# Designing a nanobody against a cupin domain-containing protein

The target is a cupin domain-containing protein from unclassified Candidatus Rokubacteria, possibly one domain of the full protein.

Target sequence: MKIRIRDHVAYLPDKLAKVALATTPRAQLDLYCVAPGQAQKPHTHADQDKVYVVLEGEGRVSLGAAEERLQAGEAVVAPAGTAHGLVNDGPAPLLVLVVVVPPPPHA

Starting nanobody, numbered sequentially along its chain: QVQLQESGGGLVMTGGSLRLSCAVSGRTSSIRDMAWFRQAPGKEREFVSGMRLSSGSTYSADSVKDRFTISRDKTKNTVYLQMNSLKPEDTAVYYCAASKGIIYWDNIHEKLMNYWGQGTQVTVSS

Computed backbone of the complex, before any changes:
Amino acid sequence: MKIRIRDHVAYLPDKLAKVALATTPRAQLDLYCVAPGQAQKPHTHADQDKVYVVLEGEGRVSLGAAEERLQAGEAVVAPAGTAHGLVNDGPAPLLVLVVVVPPPPHA
Amino acid sequence: QVQLQESGGGLVMTGGSLRLSCAVSGRTSSIRDMAWFRQAPGKEREFVSGMRLSSGSTYSADSVKDRFTISRDKTKNTVYLQMNSLKPEDTAVYYCAASKGIIYWDNIHEKLMNYWGQGTQVTVSS
Repeated sequence: MKIRIRDHVAYLPDKLAKVALATTPRAQLDLYCVAPGQAQKPHTHADQDKVYVVLEGEGRVSLGAAEERLQAGEAVVAPAGTAHGLVNDGPAPLLVLVVVVPPPPHA
Repeated sequence: QVQLQESGGGLVMTGGSLRLSCAVSGRTSSIRDMAWFRQAPGKEREFVSGMRLSSGSTYSADSVKDRFTISRDKTKNTVYLQMNSLKPEDTAVYYCAASKGIIYWDNIHEKLMNYWGQGTQVTVSS
């Protein structure tokens, strides 16, 4: 089924929005909508890889001790066991497509 | 495209019970999750209880989780909220809502819902 990603955009006042777009037995596809100043605190998935793909805006992604600034068209991979987080420290909204492989147990 | 209609609200004594109903019609195959919200006078609309329609799994806000139960009758396209041991602080307008996307219940917010009912008043008197 085709997904019109922009139809799912939503911004929350106090935290980033995590919008589930699709789930298969092998992958979870989410849209993160991150207003200025919002963040996903660093965390680790023991059994999942996570891919961040920036669709619009600019964000800062942490990967272990390293940090990457990403803009639209750029992506990073957080392999299983790697601490990772995301922050929008800029003035514009940030849209990030997120793939989690395999899906988290509670998706 | 999707219409939601609540019923079952009313006046009830403290300690009493009510069951709210939400009739779902229209393009119901597009709905992934259903939820109940409530809004007390002068307060923001807050999440009460929700259900993943595909699995039937449920999640309730801490303030109600041992007193309120969300359920569904697939044959009637109806979602219910069973409210037991009602307290005066449960007085609110209760809304049924539906989402085309799957909801992360620890990230639930009214802005993530696509369709809303008109609301039904619940008043708990002492």

All structures and binding outcomes here were predicted by computation, and none was measured.

## 1. Y104F

Y104F, in the binder's CDR3 loop, improved predicted binding. The starting design had no reliable pose, whereas F104 settled against target K18, V19, A20 and D30. Phenylalanine is tyrosine without the hydroxyl, so this patch may suit an aromatic ring but not a polar tip that is costly to bury. The change was carried forward.

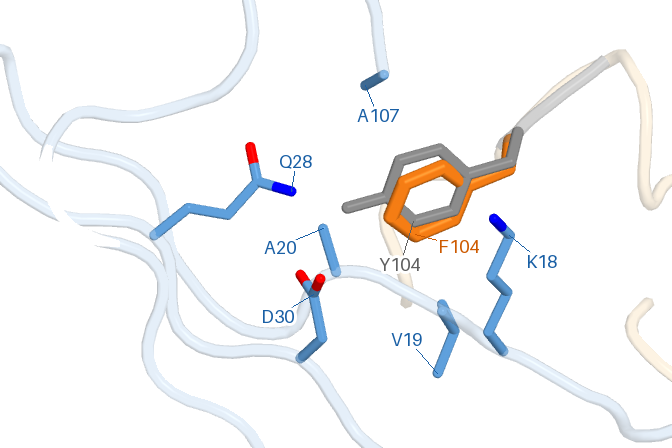
Y104F near target K18, V19, A20 and D30, with the old side chain gray, the new one orange and target residues blue. Only one of the repeated predictions is pictured each time, with dashes for its possible hydrogen bonds; the text follows the consensus of the predictions, so the two can differ.

## 2. L112Q

L112Q, also in CDR3, was predicted to be very harmful. Binder L112 had rested on target L12, and with glutamine the complex could not be placed confidently. A polar amide was probably a poor substitute in this hydrophobic contact, and leucine stayed.

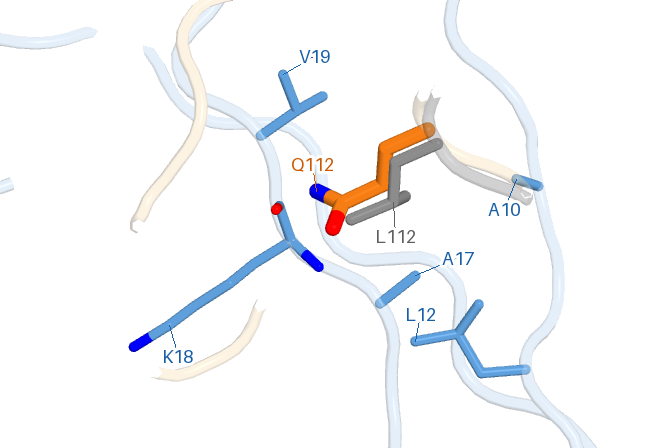
L112Q laid onto the earlier design's pose, near target A10, L12, A17 and K18.

## 3. F104L

With F104L, predicted binding was greatly reduced. The ring had covered target K18, V19, A20 and D30, but leucine gave no dependable pose. Both side chains are nonpolar, so the size or flatness of the ring appeared to matter too. F104 was retained.

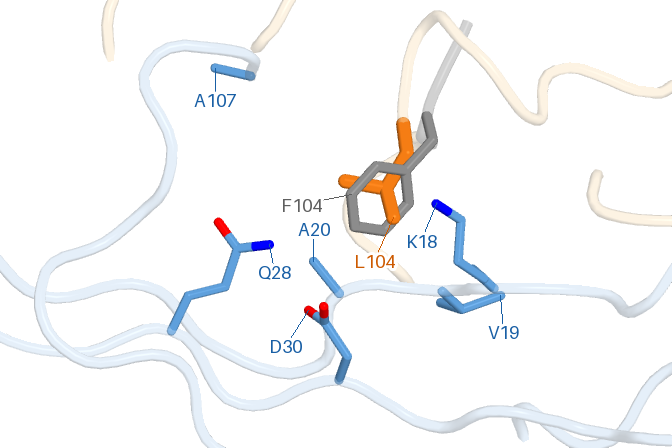
F104L beside target K18, V19, A20 and D30.

## 4. F104T

F104T also sharply reduced predicted binding and was discarded. The pose became uncertain, probably because the short, partly polar threonine could not replace the ring's broad contact with the same target patch.

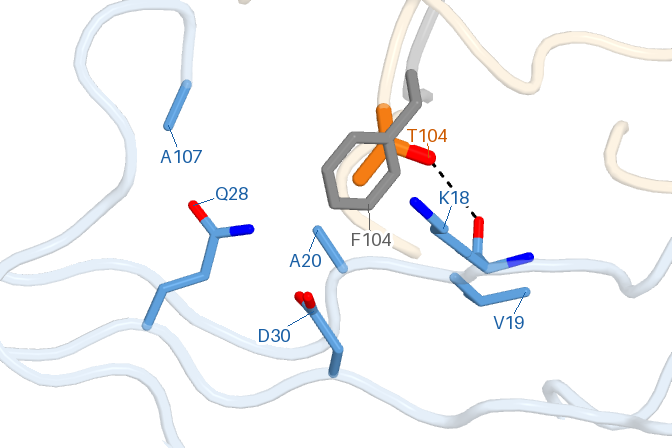
F104T beside target K18, V19, A20 and D30.

## 5. I102L

The CDR3 change I102L was predicted to be helpful. Binder I102 had packed against target A20 and formed a backbone-to-backbone hydrogen bond with it. Leucine preserved both interactions and also reached target T23. It branches farther from the backbone than isoleucine, which may have eased the fit. This candidate, Y104F+I102L, became the best design so far.

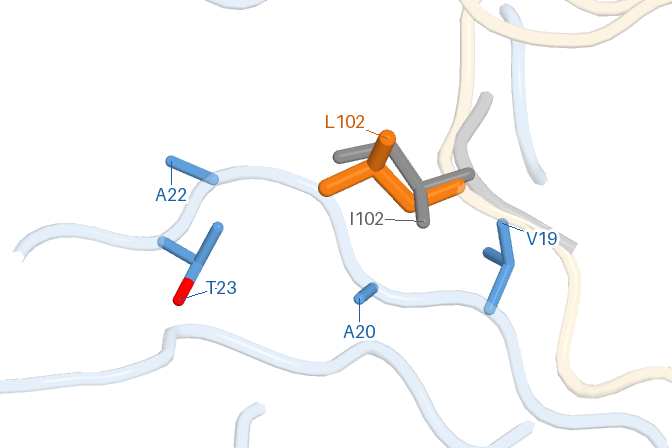
I102L near target V19, A20, A22 and T23.

## 6. L102G

L102G left predicted binding essentially unchanged. Glycine gave up the packing on target A20 and T23 but kept the backbone bond to A20, while binder R32, in CDR1, gained a hydrogen bond to the A20 backbone. Side-chain packing at 102 thus seemed dispensable, although the new bond may have compensated. With no gain, L102 stayed.

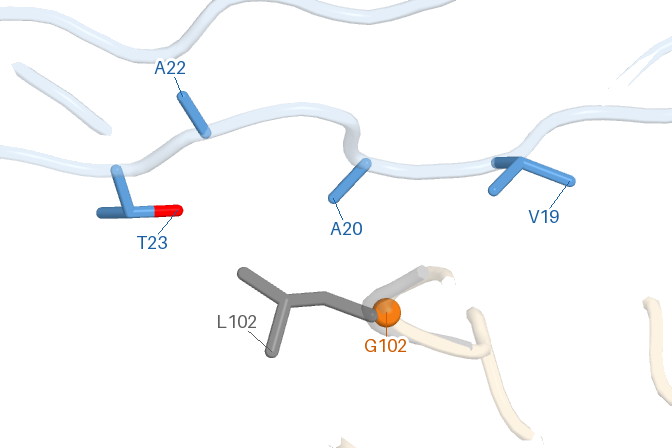
L102G near target V19, A20, A22 and T23.

## 7. F104L

F104L, now made alongside L102, was again predicted to be very harmful. Removing the ring from target K18, V19, A20 and D30 once more left no trustworthy pose. The improvement at binder position 102 had not made phenylalanine replaceable, and it was kept.

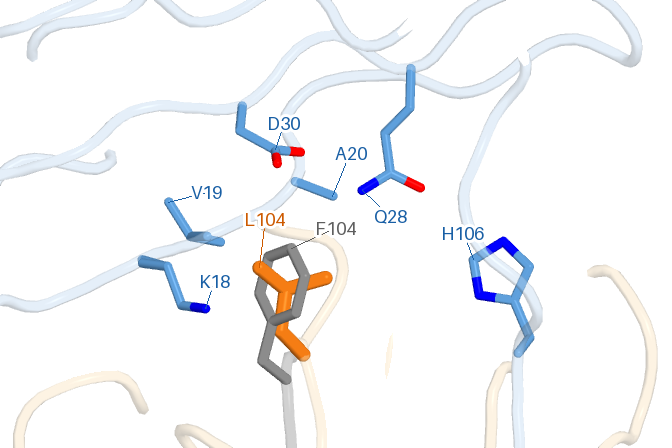
F104L in the L102 background, beside target K18, V19, A20 and D30.

## 8. K100L

Predicted binding was strongly reduced by K100L in CDR3. Binder K100 had formed a salt bridge with target D7, which uncharged leucine cannot do, and the candidate had no reliable pose. The charge pair probably helped anchor the loop, and lysine remained.

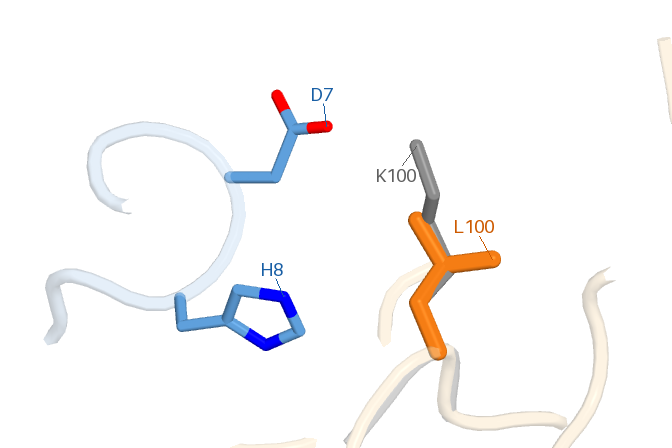
K100L laid onto the earlier design's pose, near target D7 and H8.

## 9. G101Y

G101Y, at the next CDR3 position, was predicted to be very harmful and was dropped. Glycine had only grazed target H8, V19 and A20, yet tyrosine left the placement unresolved. Light contact need not mean spare room: the loop may pass too close to the target for a side chain, or need a backbone shape that glycine adopts most easily.

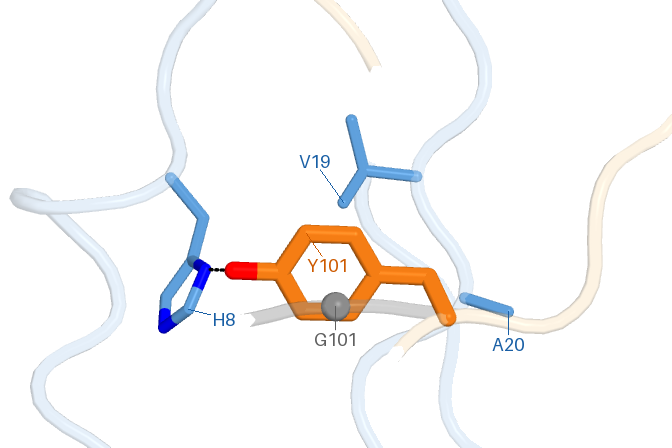
G101Y near target H8, V19 and A20.

## 10. L112G

L112G greatly reduced predicted binding. In the best design so far, binder L112 merely brushed target A10, A17 and K18, but glycine yielded no convincing pose. Such faint contacts do not explain the loss, and leucine may instead have supported the shape of CDR3. It was kept.

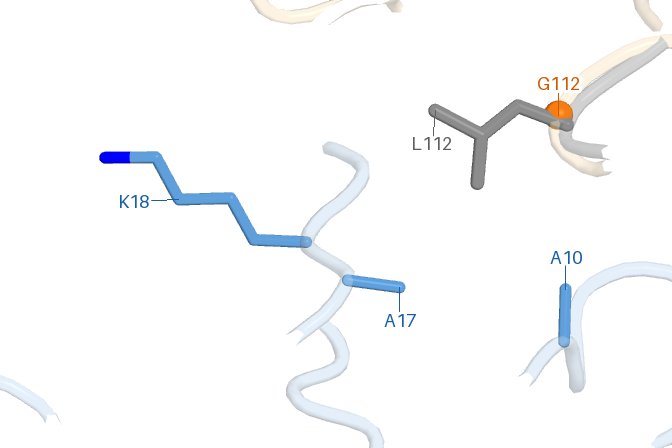
L112G laid onto the earlier design's pose, near target A10, A17 and K18.

## 11. F104I

F104I reduced predicted binding and was not adopted. Isoleucine still packed against target K18 and V19 but lost A20 and D30. Binder L102 traded target T23 for A22, binder L112 gained packing on target L12, and binder D106 lost its backbone hydrogen bond to target K15.

The smaller side chain apparently filled only part of the ring's site. The contacts do not show why it held a pose when leucine had not.

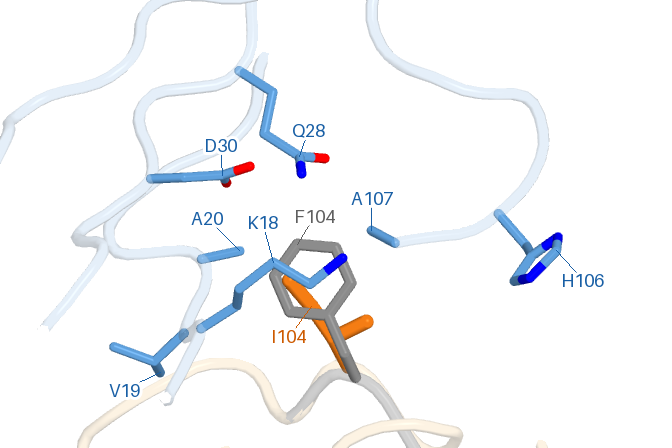
F104I beside target K18, V19, A20 and D30.

## 12. L102R

L102R was predicted to be very harmful. Arginine still packed on target A20 and added a hydrogen bond to target Q28 and a salt bridge with target D30, while binder H109 gained packing on target P13. However, position 102 lost its backbone bond to A20 and its contact with T23. Binder K100 and N114 also lost their salt bridge and hydrogen bond, respectively, to target D7.

Reaching new polar partners seems to have pulled the loop away from more valuable ones. L102 was retained.

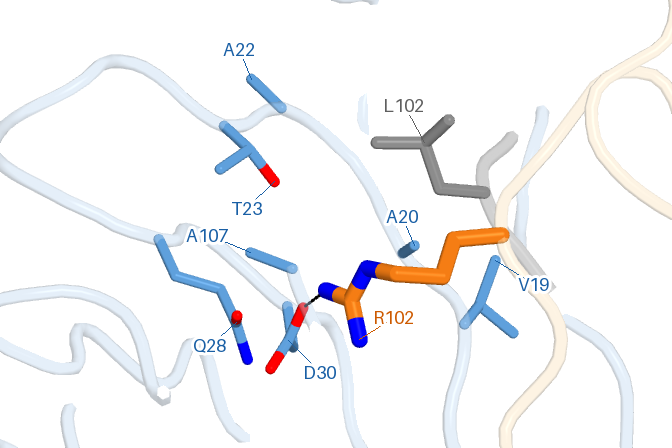
L102R near target A20, T23, Q28 and D30.

## 13. G101D

With G101D, predicted binding was again greatly reduced. The light contact with target H8, V19 and A20 gave way to an uncertain pose. Aspartate and tyrosine differ widely in size and charge, so their shared outcome suggested a need for glycine's compactness or flexibility. G101 stayed.

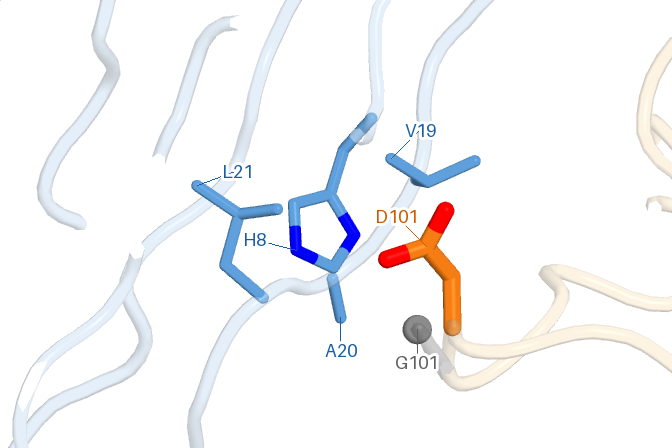
G101D near target H8, V19, A20 and L21.

## 14. N114H

N114H, near the end of CDR3, improved predicted binding. Both asparagine and histidine hydrogen-bonded to the backbone of target D7, so the contacts do not account for the gain. The more rigid imidazole ring may have presented that bond more favorably. H114 joined F104 and L102 in the best design so far.

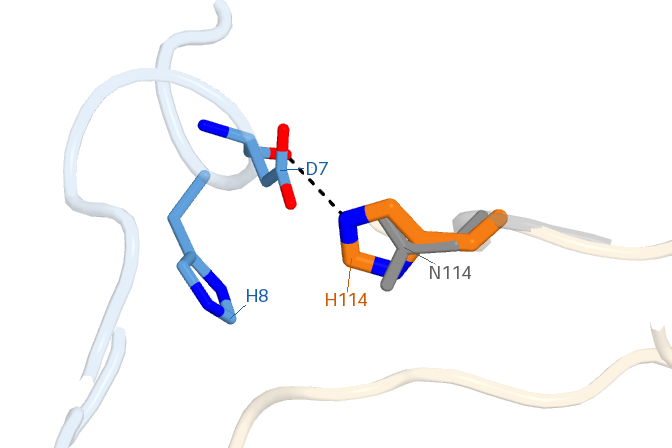
N114H near target D7 and H8.

## 15. L102M

L102M was predicted to be harmless, though no improvement. Like leucine in this design, methionine packed against target A20, A22 and T23 and made the backbone bond to A20. A flexible nonpolar chain apparently served equally well on these small residues. Leucine was carried forward.

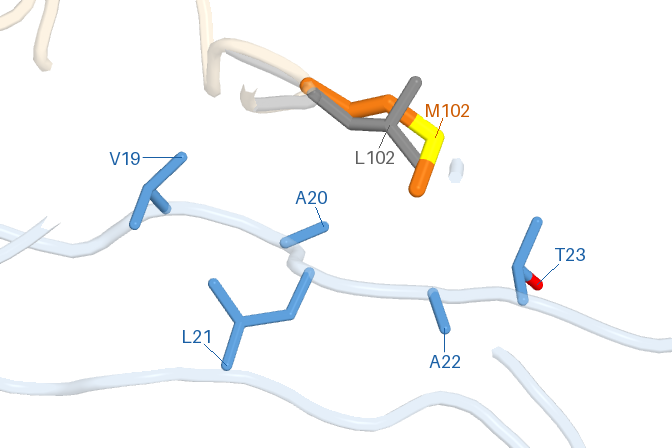
L102M near target A20, L21, A22 and T23.

## 16. L112W

Predicted binding was sharply reduced by L112W, which was rejected. Leucine had lain lightly against target A10, A17 and K18, and tryptophan produced no dependable pose. Polar, tiny and bulky replacements had now all fared badly, suggesting that binder position 112 needed a medium-sized hydrophobic side chain.

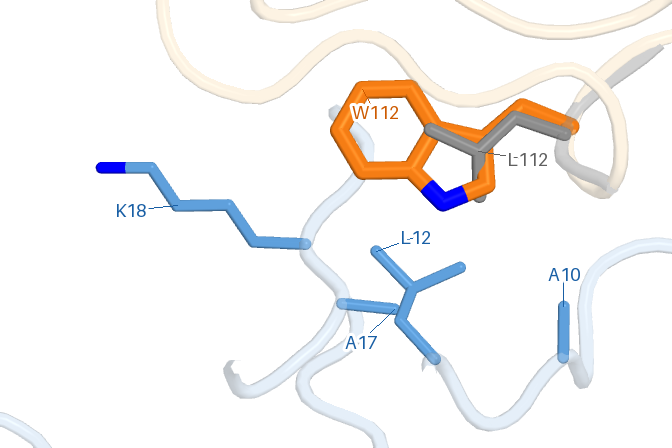
L112W laid onto the earlier design's pose, near target A10, L12, A17 and K18.

## 17. N107D

The CDR3 change N107D was predicted to be harmful. Binder N107 had hydrogen-bonded to the backbone of target L16 and K18 and packed against K18. Aspartate replaced these contacts with salt bridges to target K15 and K18. Meanwhile, binder L102 lost target T23, and binder D106 lost its backbone bond to K15.

An amide can both donate and accept hydrogen bonds, whereas a carboxylate only accepts. Pairing with flexible lysines probably did not repay the lost backbone bonds, and N107 stayed.

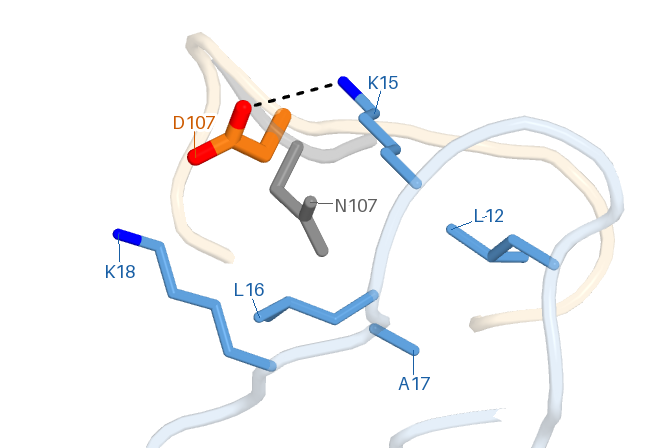
N107D near target K15, L16, A17 and K18.

## 18. F104Q

F104Q greatly reduced predicted binding. Phenylalanine had packed against target K18, V19, A20, D30 and A107, but glutamine kept only K18, and binder L102 lost target T23. The flexible, polar side chain presumably could not supply the ring's broad nonpolar face. F104 was kept.

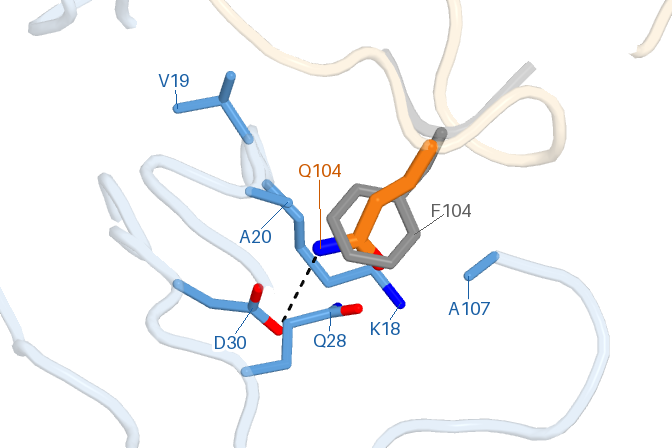
F104Q beside target K18, V19, A20, D30 and A107.

## The final design

The best design overall was candidate 14, carrying Y104F+I102L+N114H. Its predicted binding was greatly improved over the start, and its interface was modelled with moderate confidence.

Final sequence: QVQLQESGGGLVMTGGSLRLSCAVSGRTSSIRDMAWFRQAPGKEREFVSGMRLSSGSTYSADSVKDRFTISRDKTKNTVYLQMNSLKPEDTAVYYCAASKGLIFWDNIHEKLMHYWGQGTQVTVSS

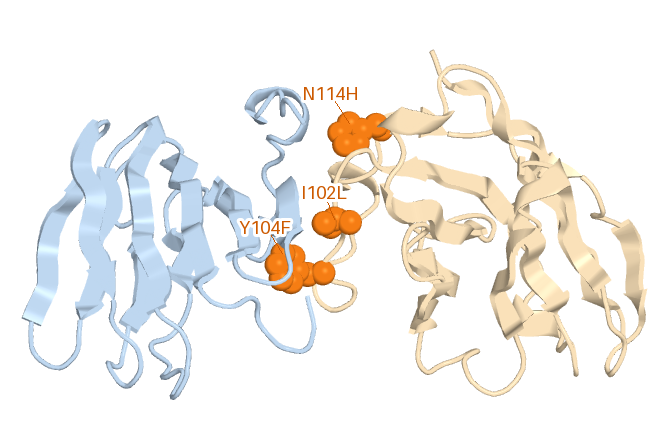
The whole final complex, with the target pale blue, the binder pale orange and side chains that differ from the start as orange spheres.

## What this target wants from a binder

The predictions favored a CDR3 lying along the target's K18–A20 strand and reaching D7. Binder position 104 needed phenylalanine over target K18, V19, A20, D30 and A107, with tyrosine, aliphatic and polar alternatives all faring worse. At target D7, the preferred partners were binder K100 for the salt bridge and H114 for a hydrogen bond to the backbone.

The target's backbone supplied much of the remaining interface. Binder N107 bonded to L16 and K18 and was favored over aspartate. Binder position 102 bonded to A20, with leucine, methionine and glycine performing similarly. Binder R32, D106 and K111 bonded to target L21, K15 and Y11, respectively, and binder H109 and K111 packed on target L12, although these positions were never varied.

The predictions also favored keeping binder G101 and L112, despite their faint contacts. They argued against adding a side chain at 101, altering the size or polarity of 112, and introducing charges at 102 or 107 that gained salt bridges at the expense of backbone hydrogen bonds.